The target was an antibiotic biosynthesis monooxygenase from Bacteroidota.

Target sequence: MLIRIAEVEIAADYLNAYKKILQEEAEATVRLEPGVITIFPMYQKENLNHIRILEIYANQEAYAAHLKTPHFLKYKTSTQKMVKSLKLVDMQALDADLMNKIFLKLKL

Starting minibinder sequence: SSGSFSAEGLSADEIARIVAGLFDGDPELEREAREFLENNPDVSVEEQFRRFLRQWMGGALSEELLSEIMENLREQVEEKKREKRRQ

Folding the sequences together gives this model.
């Protein structure tokens, strides 16, 4: 399981356009790619142009396949001028088994 | 045709980093892109990008998507050239 947080800073003039494009990309990824467990976009409540994306891939092969999808590449080409900075932070789960309990809560 | 571009003044490292940026800066892709550029010096950078992308993406790459990617890369190459002139 590969876990990352993307730290993205968006130019203010593009924030609404970027969020719409990102929402569409995240939806397409979750729907079309069974190897992508989540793409979960978030923004800082006190700094709205600071985006954080929780990314969880089943394995390295799922990540490599994700980078080759048309919907990912259209997101990248459409948003590149909107992004002031991007940092990809690799993460390790403290307790990977917690995911099962989390999913059970979402079903309720 | 009129969308041709030149990477004159850019190193293979700079060109590879531009391509890798579309793939979240993946270091393996950046390394493979640089090797591709170095192994194919007799064709234009535009043709090198096209060949590399077809090899890297395989059947996922439609002509429409390739055209969109190439236009984005052209813009980035031109922006990088402008940046270097200011330095």
């Amino acid at each position: 399981m590969l876990i990352r947080i993307a730290e993205v800073e968006i130019a203010a003039d593009y924030l609404n356009a970027y969020k719409k494009i990102l929402q569409e990309e995240a939806e397409a990824t979750v729907r079309l790619e069974p190897g992508v467990i989540t793409i979960f976009p978030m923004y800082q409540k006190e700094n709205l142009n600071h985006i954080r994306i929780l990314e969880i891939y089943a394995n390295q092969e799922a990540y490599a396949a994700h980078l080759k999808t048309p919907h990912f590449l259209k997101y990248k080409t459409s948003t590149q001028k909107m992004v002031k900075s991007l940092k990809l932070v690799d993460m390790q789960a403290l307790d990977a088994d917690l995911m099962n309990k989390i999913f059970l809560k979402l079903k309720l | 045709s009129s969308g041709s571009f030149s990477a004159e003044g850019l190193s293979a490292d700079e060109i590879a980093r531009i391509v890798a940026g579309l793939f979240d800066g993946d270091p393996e892709l950046e390394r493979e892109a640089r090797e591709f550029l170095e192994n194919n010096p007799d064709v234009s950078v535009e043709e090198q990008f096209r060949r590399f992308l077809r090899q890297w993406m395989g059947g996922a790459l439609s002509e429409e998507l390739l055209s969109e990617i190439m236009e984005n890369l052209r813009e980035q190459v031109e922006e990088k050239k402008r940046e270097k002139r200011r330095q």

All structures and mutation effects here came from computation, and none from experiment.

## Variant 1: G59S and I69L

The first variant paired G59S with I69L, and the prediction was essentially unchanged. Binder position 59, in a loop, made no lasting contact with the target as either glycine or serine. On helix 4, Leu69 rested against the target's Leu73, as isoleucine had. The binder's Gln76 lost its hydrogen bond to target Gln80, and the starting design stayed in place.

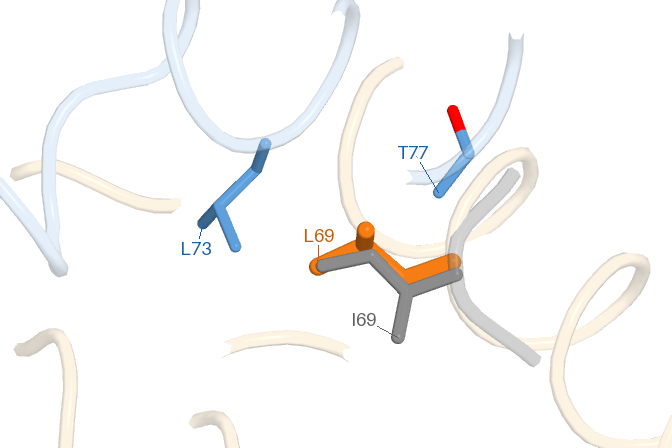
I69L near target Leu73 and Thr77, with the old side chain in gray, the new one in orange and target residues in blue. Each close-up shows one of several predicted models, with close polar atoms joined by dashes; some don't hold up in repeat predictions, and the text doesn't count them.

## Variant 2: D24G

The loop mutation D24G was predicted to destabilize the complex severely. The binder's Asp24 had lain against target Phe72 and Leu88 and formed a salt bridge with Lys76. With glycine, the binder could not be placed reliably. Removing the side chain presumably took away an anchor, and may also have loosened the loop.

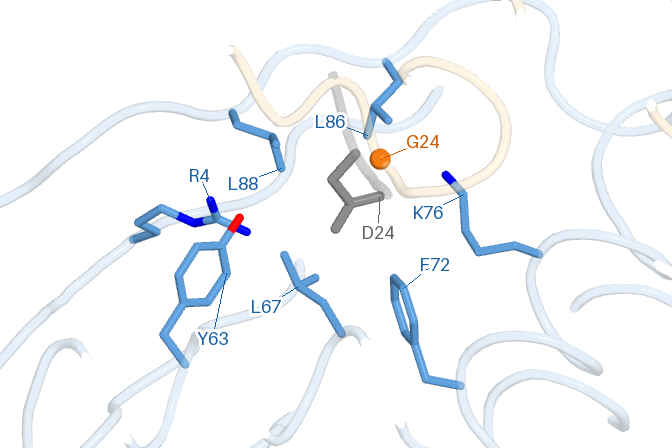
D24G laid onto the earlier design's pose, among target Arg4, Tyr63, Leu67, Phe72, Lys76, Leu86 and Leu88.

## Variant 3: I15L, V43L and E68M

With I15L, V43L and E68M together, the modelled interaction got stronger. Binder positions 15, in helix 1, and 43, in a loop, had no consistent target contact before or after. On helix 4, Glu68 had formed a salt bridge with target Lys74, whereas Met68 packed against both Leu73 and Lys74. Elsewhere, the binder's Trp56 stopped packing against target Lys68.

A flexible, nonpolar methionine plausibly suited a surface made of leucine and the hydrocarbon stem of lysine, although its share of the gain was not isolated. All three mutations were carried forward.

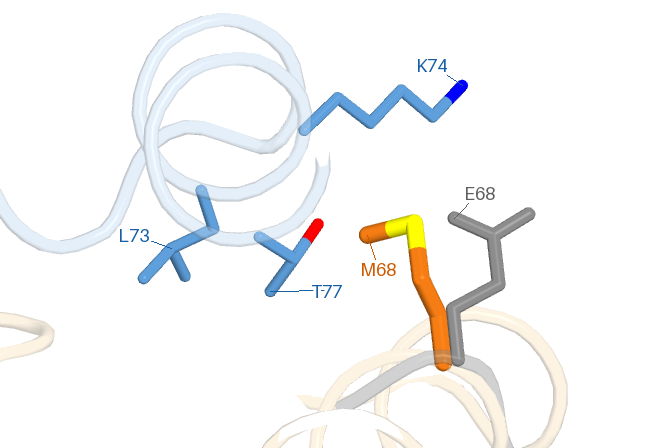
E68M beside target Leu73, Lys74 and Thr77.

## Variant 4: M68W

Next came M68W, which came out behind the best design so far in the prediction. Tryptophan leaned on target Thr77 and hydrogen-bonded to it, but gave up methionine's packing against Leu73 and Lys74. The large, rigid ring apparently could not settle where the flexible chain had, so Met68 stayed.

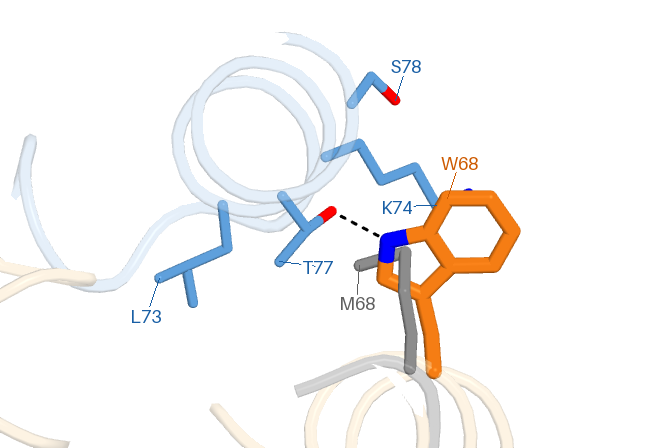
M68W with target Leu73, Lys74, Thr77 and Ser78.

## Variant 5: L22R

Over on helix 1, L22R made the modelled interaction much weaker. The binder's Leu22 had only grazed target Phe72, Leu73, Lys76, Thr77 and Gln80, yet arginine left no trustworthy arrangement of the complex. Light contact need not mean spare room. A longer side chain may not have fitted, and its positive charge near target Lys76 could have added to the trouble.

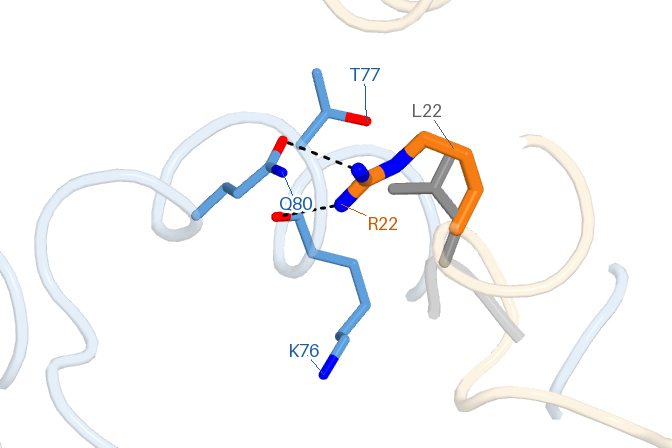
L22R facing target Lys76, Thr77 and Gln80.

## Variant 6: D24I

Back in the loop, D24I was predicted to destabilize the complex. In the best design so far, Asp24 touched target Leu67, Phe72 and Leu88 and made salt bridges with Arg4 and Lys76. Isoleucine kept the nonpolar contacts but could not pair with the charged groups, which suggested that this site also called for a polar partner.

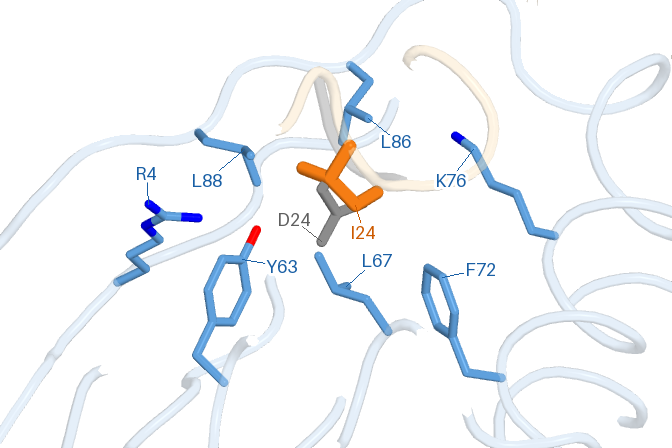
D24I surrounded by target Arg4, Tyr63, Leu67, Phe72, Lys76, Leu86 and Leu88.

## Variant 7: G21N and M68D

G21N with M68D came out about level in the prediction, and neither was kept. Binder position 21, on helix 1, brushed target Lys76 before and after. Asp68 lost methionine's packing and only skimmed target Lys74 and Thr77. The binder's Trp56 regained its packing against target Lys68, while hydrogen bonds from binder Asn72 to the target's Thr77 backbone and from binder Gln76 to target Gln80 disappeared. Gains and losses may have cancelled; in this combination, at least, methionine was dispensable.

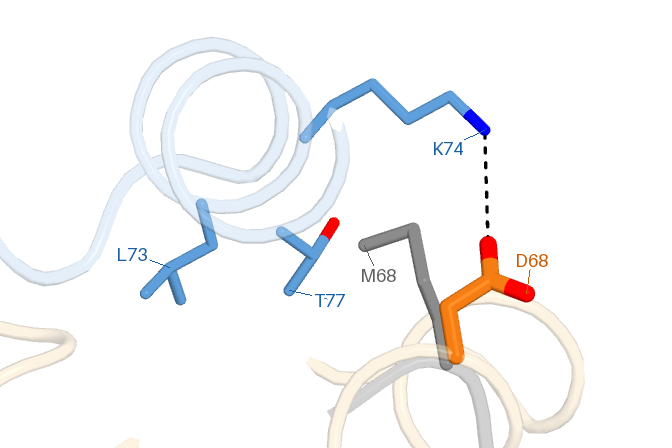
M68D next to target Leu73, Lys74 and Thr77.

## Variant 8: D24G

D24G was then made on the best design so far, and it fell far behind in the prediction. Asp24 had supplied salt bridges to target Arg4 and Lys76 and contacts with Leu67, Phe72 and Leu88. Without that side chain, there was again no dependable binding mode, so the mutations adopted in the meantime evidently could not compensate.

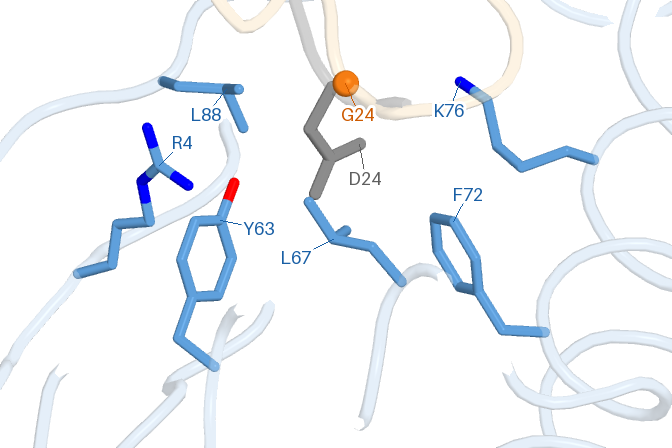
D24G with target Arg4, Tyr63, Leu67, Phe72, Lys76 and Leu88.

## Variant 9: L22Y

With L22Y, the modelled interaction got far weaker. Leucine had sat lightly against the target helix around Leu73 and Lys76, and tyrosine left the binder's placement uncertain. Because an uncharged ring failed as arginine had, crowding seemed a likelier common cause than charge alone.

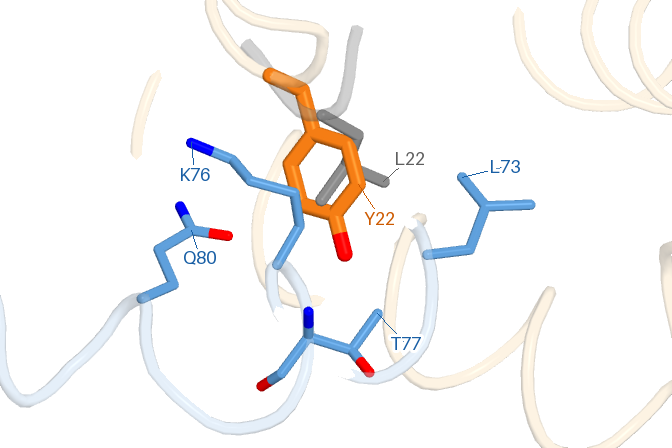
L22Y near target Leu73, Lys76, Thr77 and Gln80.

## Variant 10: G21N and I69L

Combining G21N with I69L was predicted to stabilize the complex. The binder's Ile69 had by now only a glancing contact with target Leu73, and Leu69 packed properly against it. Binder Asn21 brushed target Gln80 as well as Lys76, while binder Asn72 lost its hydrogen bond to the target's Thr77 backbone.

Leucine's different branching may have improved the fit. However, each mutation had appeared earlier in a pair that made no real difference, so neither could take the credit alone. Both went forward.

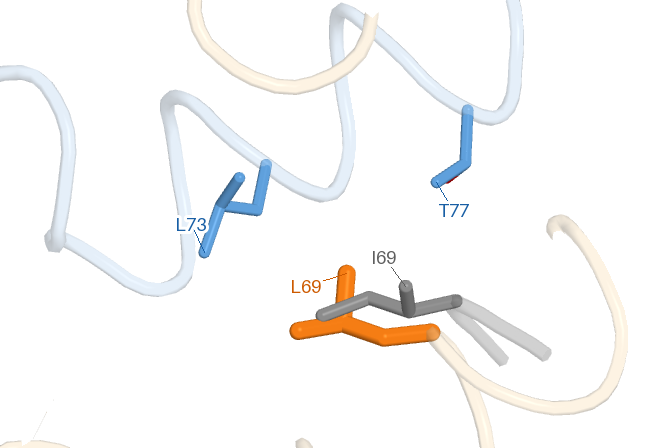
I69L alongside target Leu73 and Thr77.

## Variant 11: D24N

D24N came out ahead in the prediction and became part of the best design so far. Just before this mutation, Asp24 contacted target Phe72 and Leu88 and had a salt bridge to Lys76. Asparagine held Lys76 through a hydrogen bond instead, kept the other contacts and added Leu67. A neutral amide is generally easier to bury than a carboxylate, which may explain why it suited this partly nonpolar site.

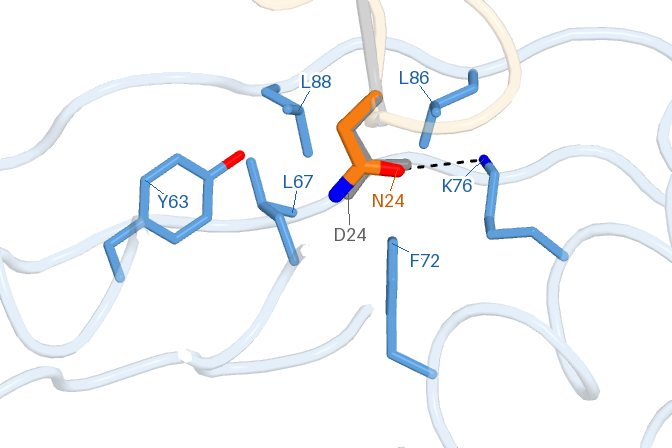
D24N among target Tyr63, Leu67, Phe72, Lys76, Leu86 and Leu88.

## Variant 12: L69D

On helix 4, L69D was predicted to destabilize the complex greatly. Leu69 had nestled against target Leu73, and with aspartate no convincing docked structure emerged. A short, charged side chain was probably a poor partner for that leucine, and aspartate also tends to weaken helices.

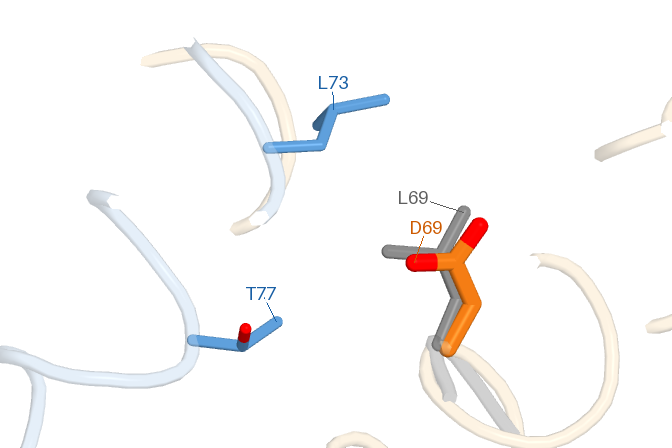
L69D superimposed on the earlier design's pose, beside target Leu73 and Thr77.

## Variant 13: N24Y

N24Y weakened the modelled interaction sharply. Tyrosine retained contact with target Leu67, Phe72 and Leu88 and also pressed against Arg4, Lys76 and Leu86, but the hydrogen bond to Lys76 was gone. Touching more of the target did not help, perhaps because the ring crowded a site suited to a small polar group.

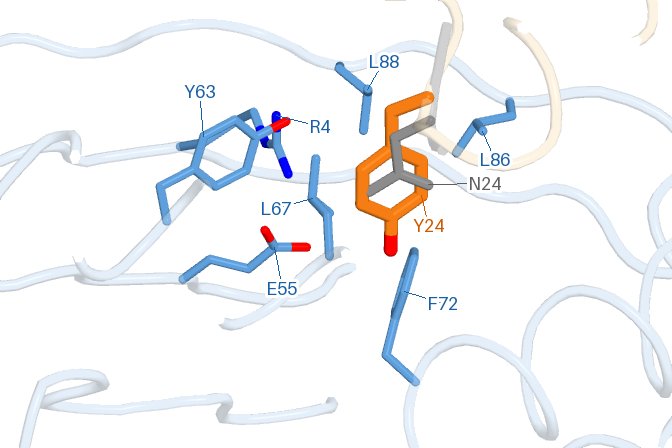
N24Y amid target Arg4, Glu55, Tyr63, Leu67, Phe72, Leu86 and Leu88.

## Variant 14: D26F

A little further along the loop, D26F finished behind in the prediction. Asp26 had scarcely reached target Leu67, whereas phenylalanine lay against both Tyr63 and Leu67. Meanwhile, the binder's Asn24 lost its own contact with Leu67, so the ring may have gained its place at the expense of a more useful neighbor.

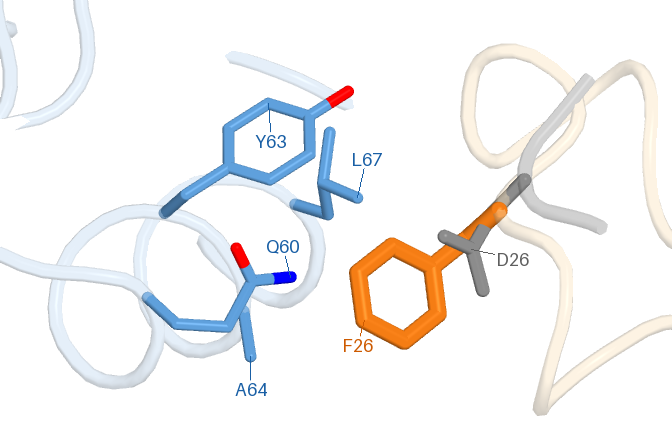
D26F near target Gln60, Tyr63, Ala64 and Leu67.

## Variant 15: N24Y, W56Y and A60Q

The variant carrying N24Y, W56Y and A60Q came out far behind in the prediction. Binder Tyr24 again reached target Leu86 and lost the hydrogen bond to Lys76. On helix 3, Tyr56 preserved tryptophan's packing and backbone hydrogen bond with target Lys68, and the binder loop's Gln60 packed against that lysine where alanine had only grazed it. N24Y was the likeliest cause, given its effect alone.

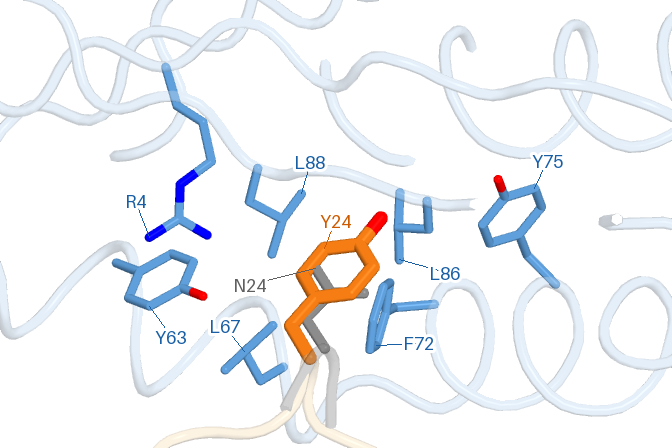
N24Y with target Arg4, Tyr63, Leu67, Phe72, Tyr75, Leu86 and Leu88.

## Variant 16: M68V and L69E

When M68V and L69E were made together, the modelled interaction got much weaker. The binder's Met68 and Leu69 had both covered target Leu73, with methionine also reaching Lys74, and the variant could not be positioned with confidence. The charge at position 69 was a reasonable suspect after L69D, though the shorter valine may have contributed.

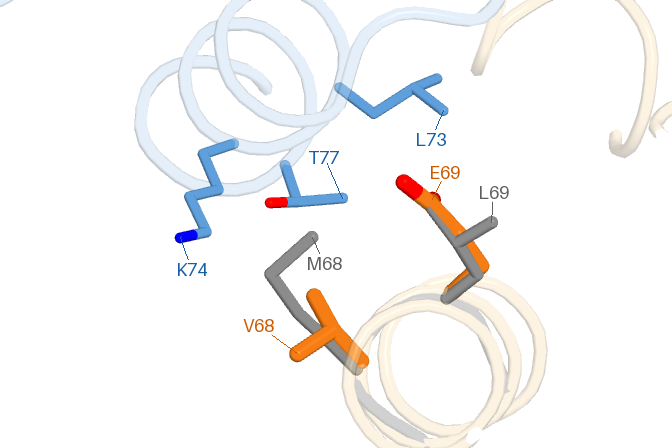
M68V and L69E overlaid on the earlier design's pose, with target Leu73, Lys74 and Thr77.

## Variant 17: N24D, G59S and M68E

Together, N24D, G59S and M68E were predicted to destabilize the complex heavily. Binder Asp24 formed salt bridges with target Arg4 and Lys76 and kept Phe72 and Leu88, but lost Leu67. Binder Glu68 gave up target Leu73 and merely brushed Lys74, while position 59 still made no lasting contact. The mutations were not separated here, but charge pairing seemingly did not repay the lost packing.

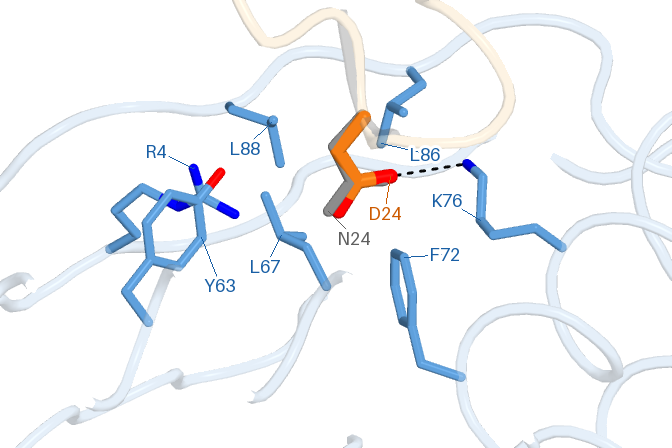
N24D among target Arg4, Tyr63, Leu67, Phe72, Lys76, Leu86 and Leu88.

## The design and its target

The best design overall was variant 11, which carried I15L, G21N, D24N, V43L, E68M and I69L. It came out far ahead of the start in the prediction, with a confidently modelled interface.

Final sequence: SSGSFSAEGLSADELARIVANLFNGDPELEREAREFLENNPDLSVEEQFRRFLRQWMGGALSEELLSMLMENLREQVEEKKREKRRQ

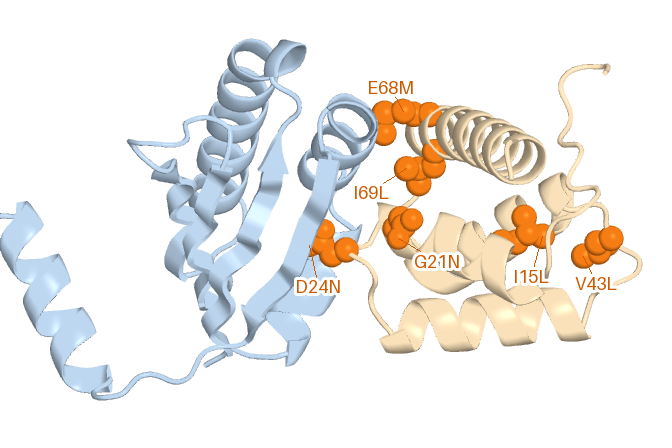
The whole final complex, with the target in pale blue, the binder in pale orange and side chains that differ from the start as orange spheres.

So what did this target want from a binder? The predictions favored nonpolar cover over its Leu73, supplied by the binder's Phe23, Met57, Leu65, Met68 and Leu69. Around that patch, binder Trp56 held target Lys68 through packing and a backbone hydrogen bond, binder Asn72 touched target Thr77 and hydrogen-bonded to Gln80, and binder Gln76 rested against that same glutamine. Binder positions 23, 57, 65, 72 and 76 were never varied, so their preferences remained open.

At binder position 24, the predictions favored a small polar side chain, best of all asparagine, that could fit against target Leu67, Phe72 and Leu88 while bonding to Lys76. They favored an aliphatic residue at 69, leucine at 22 and, less firmly, methionine at 68. The things to avoid, by these predictions, were glycine, isoleucine or tyrosine at 24, larger residues at 22, a negative charge at 69, and bulky rings at 26 or 68, even when those rings made new contacts.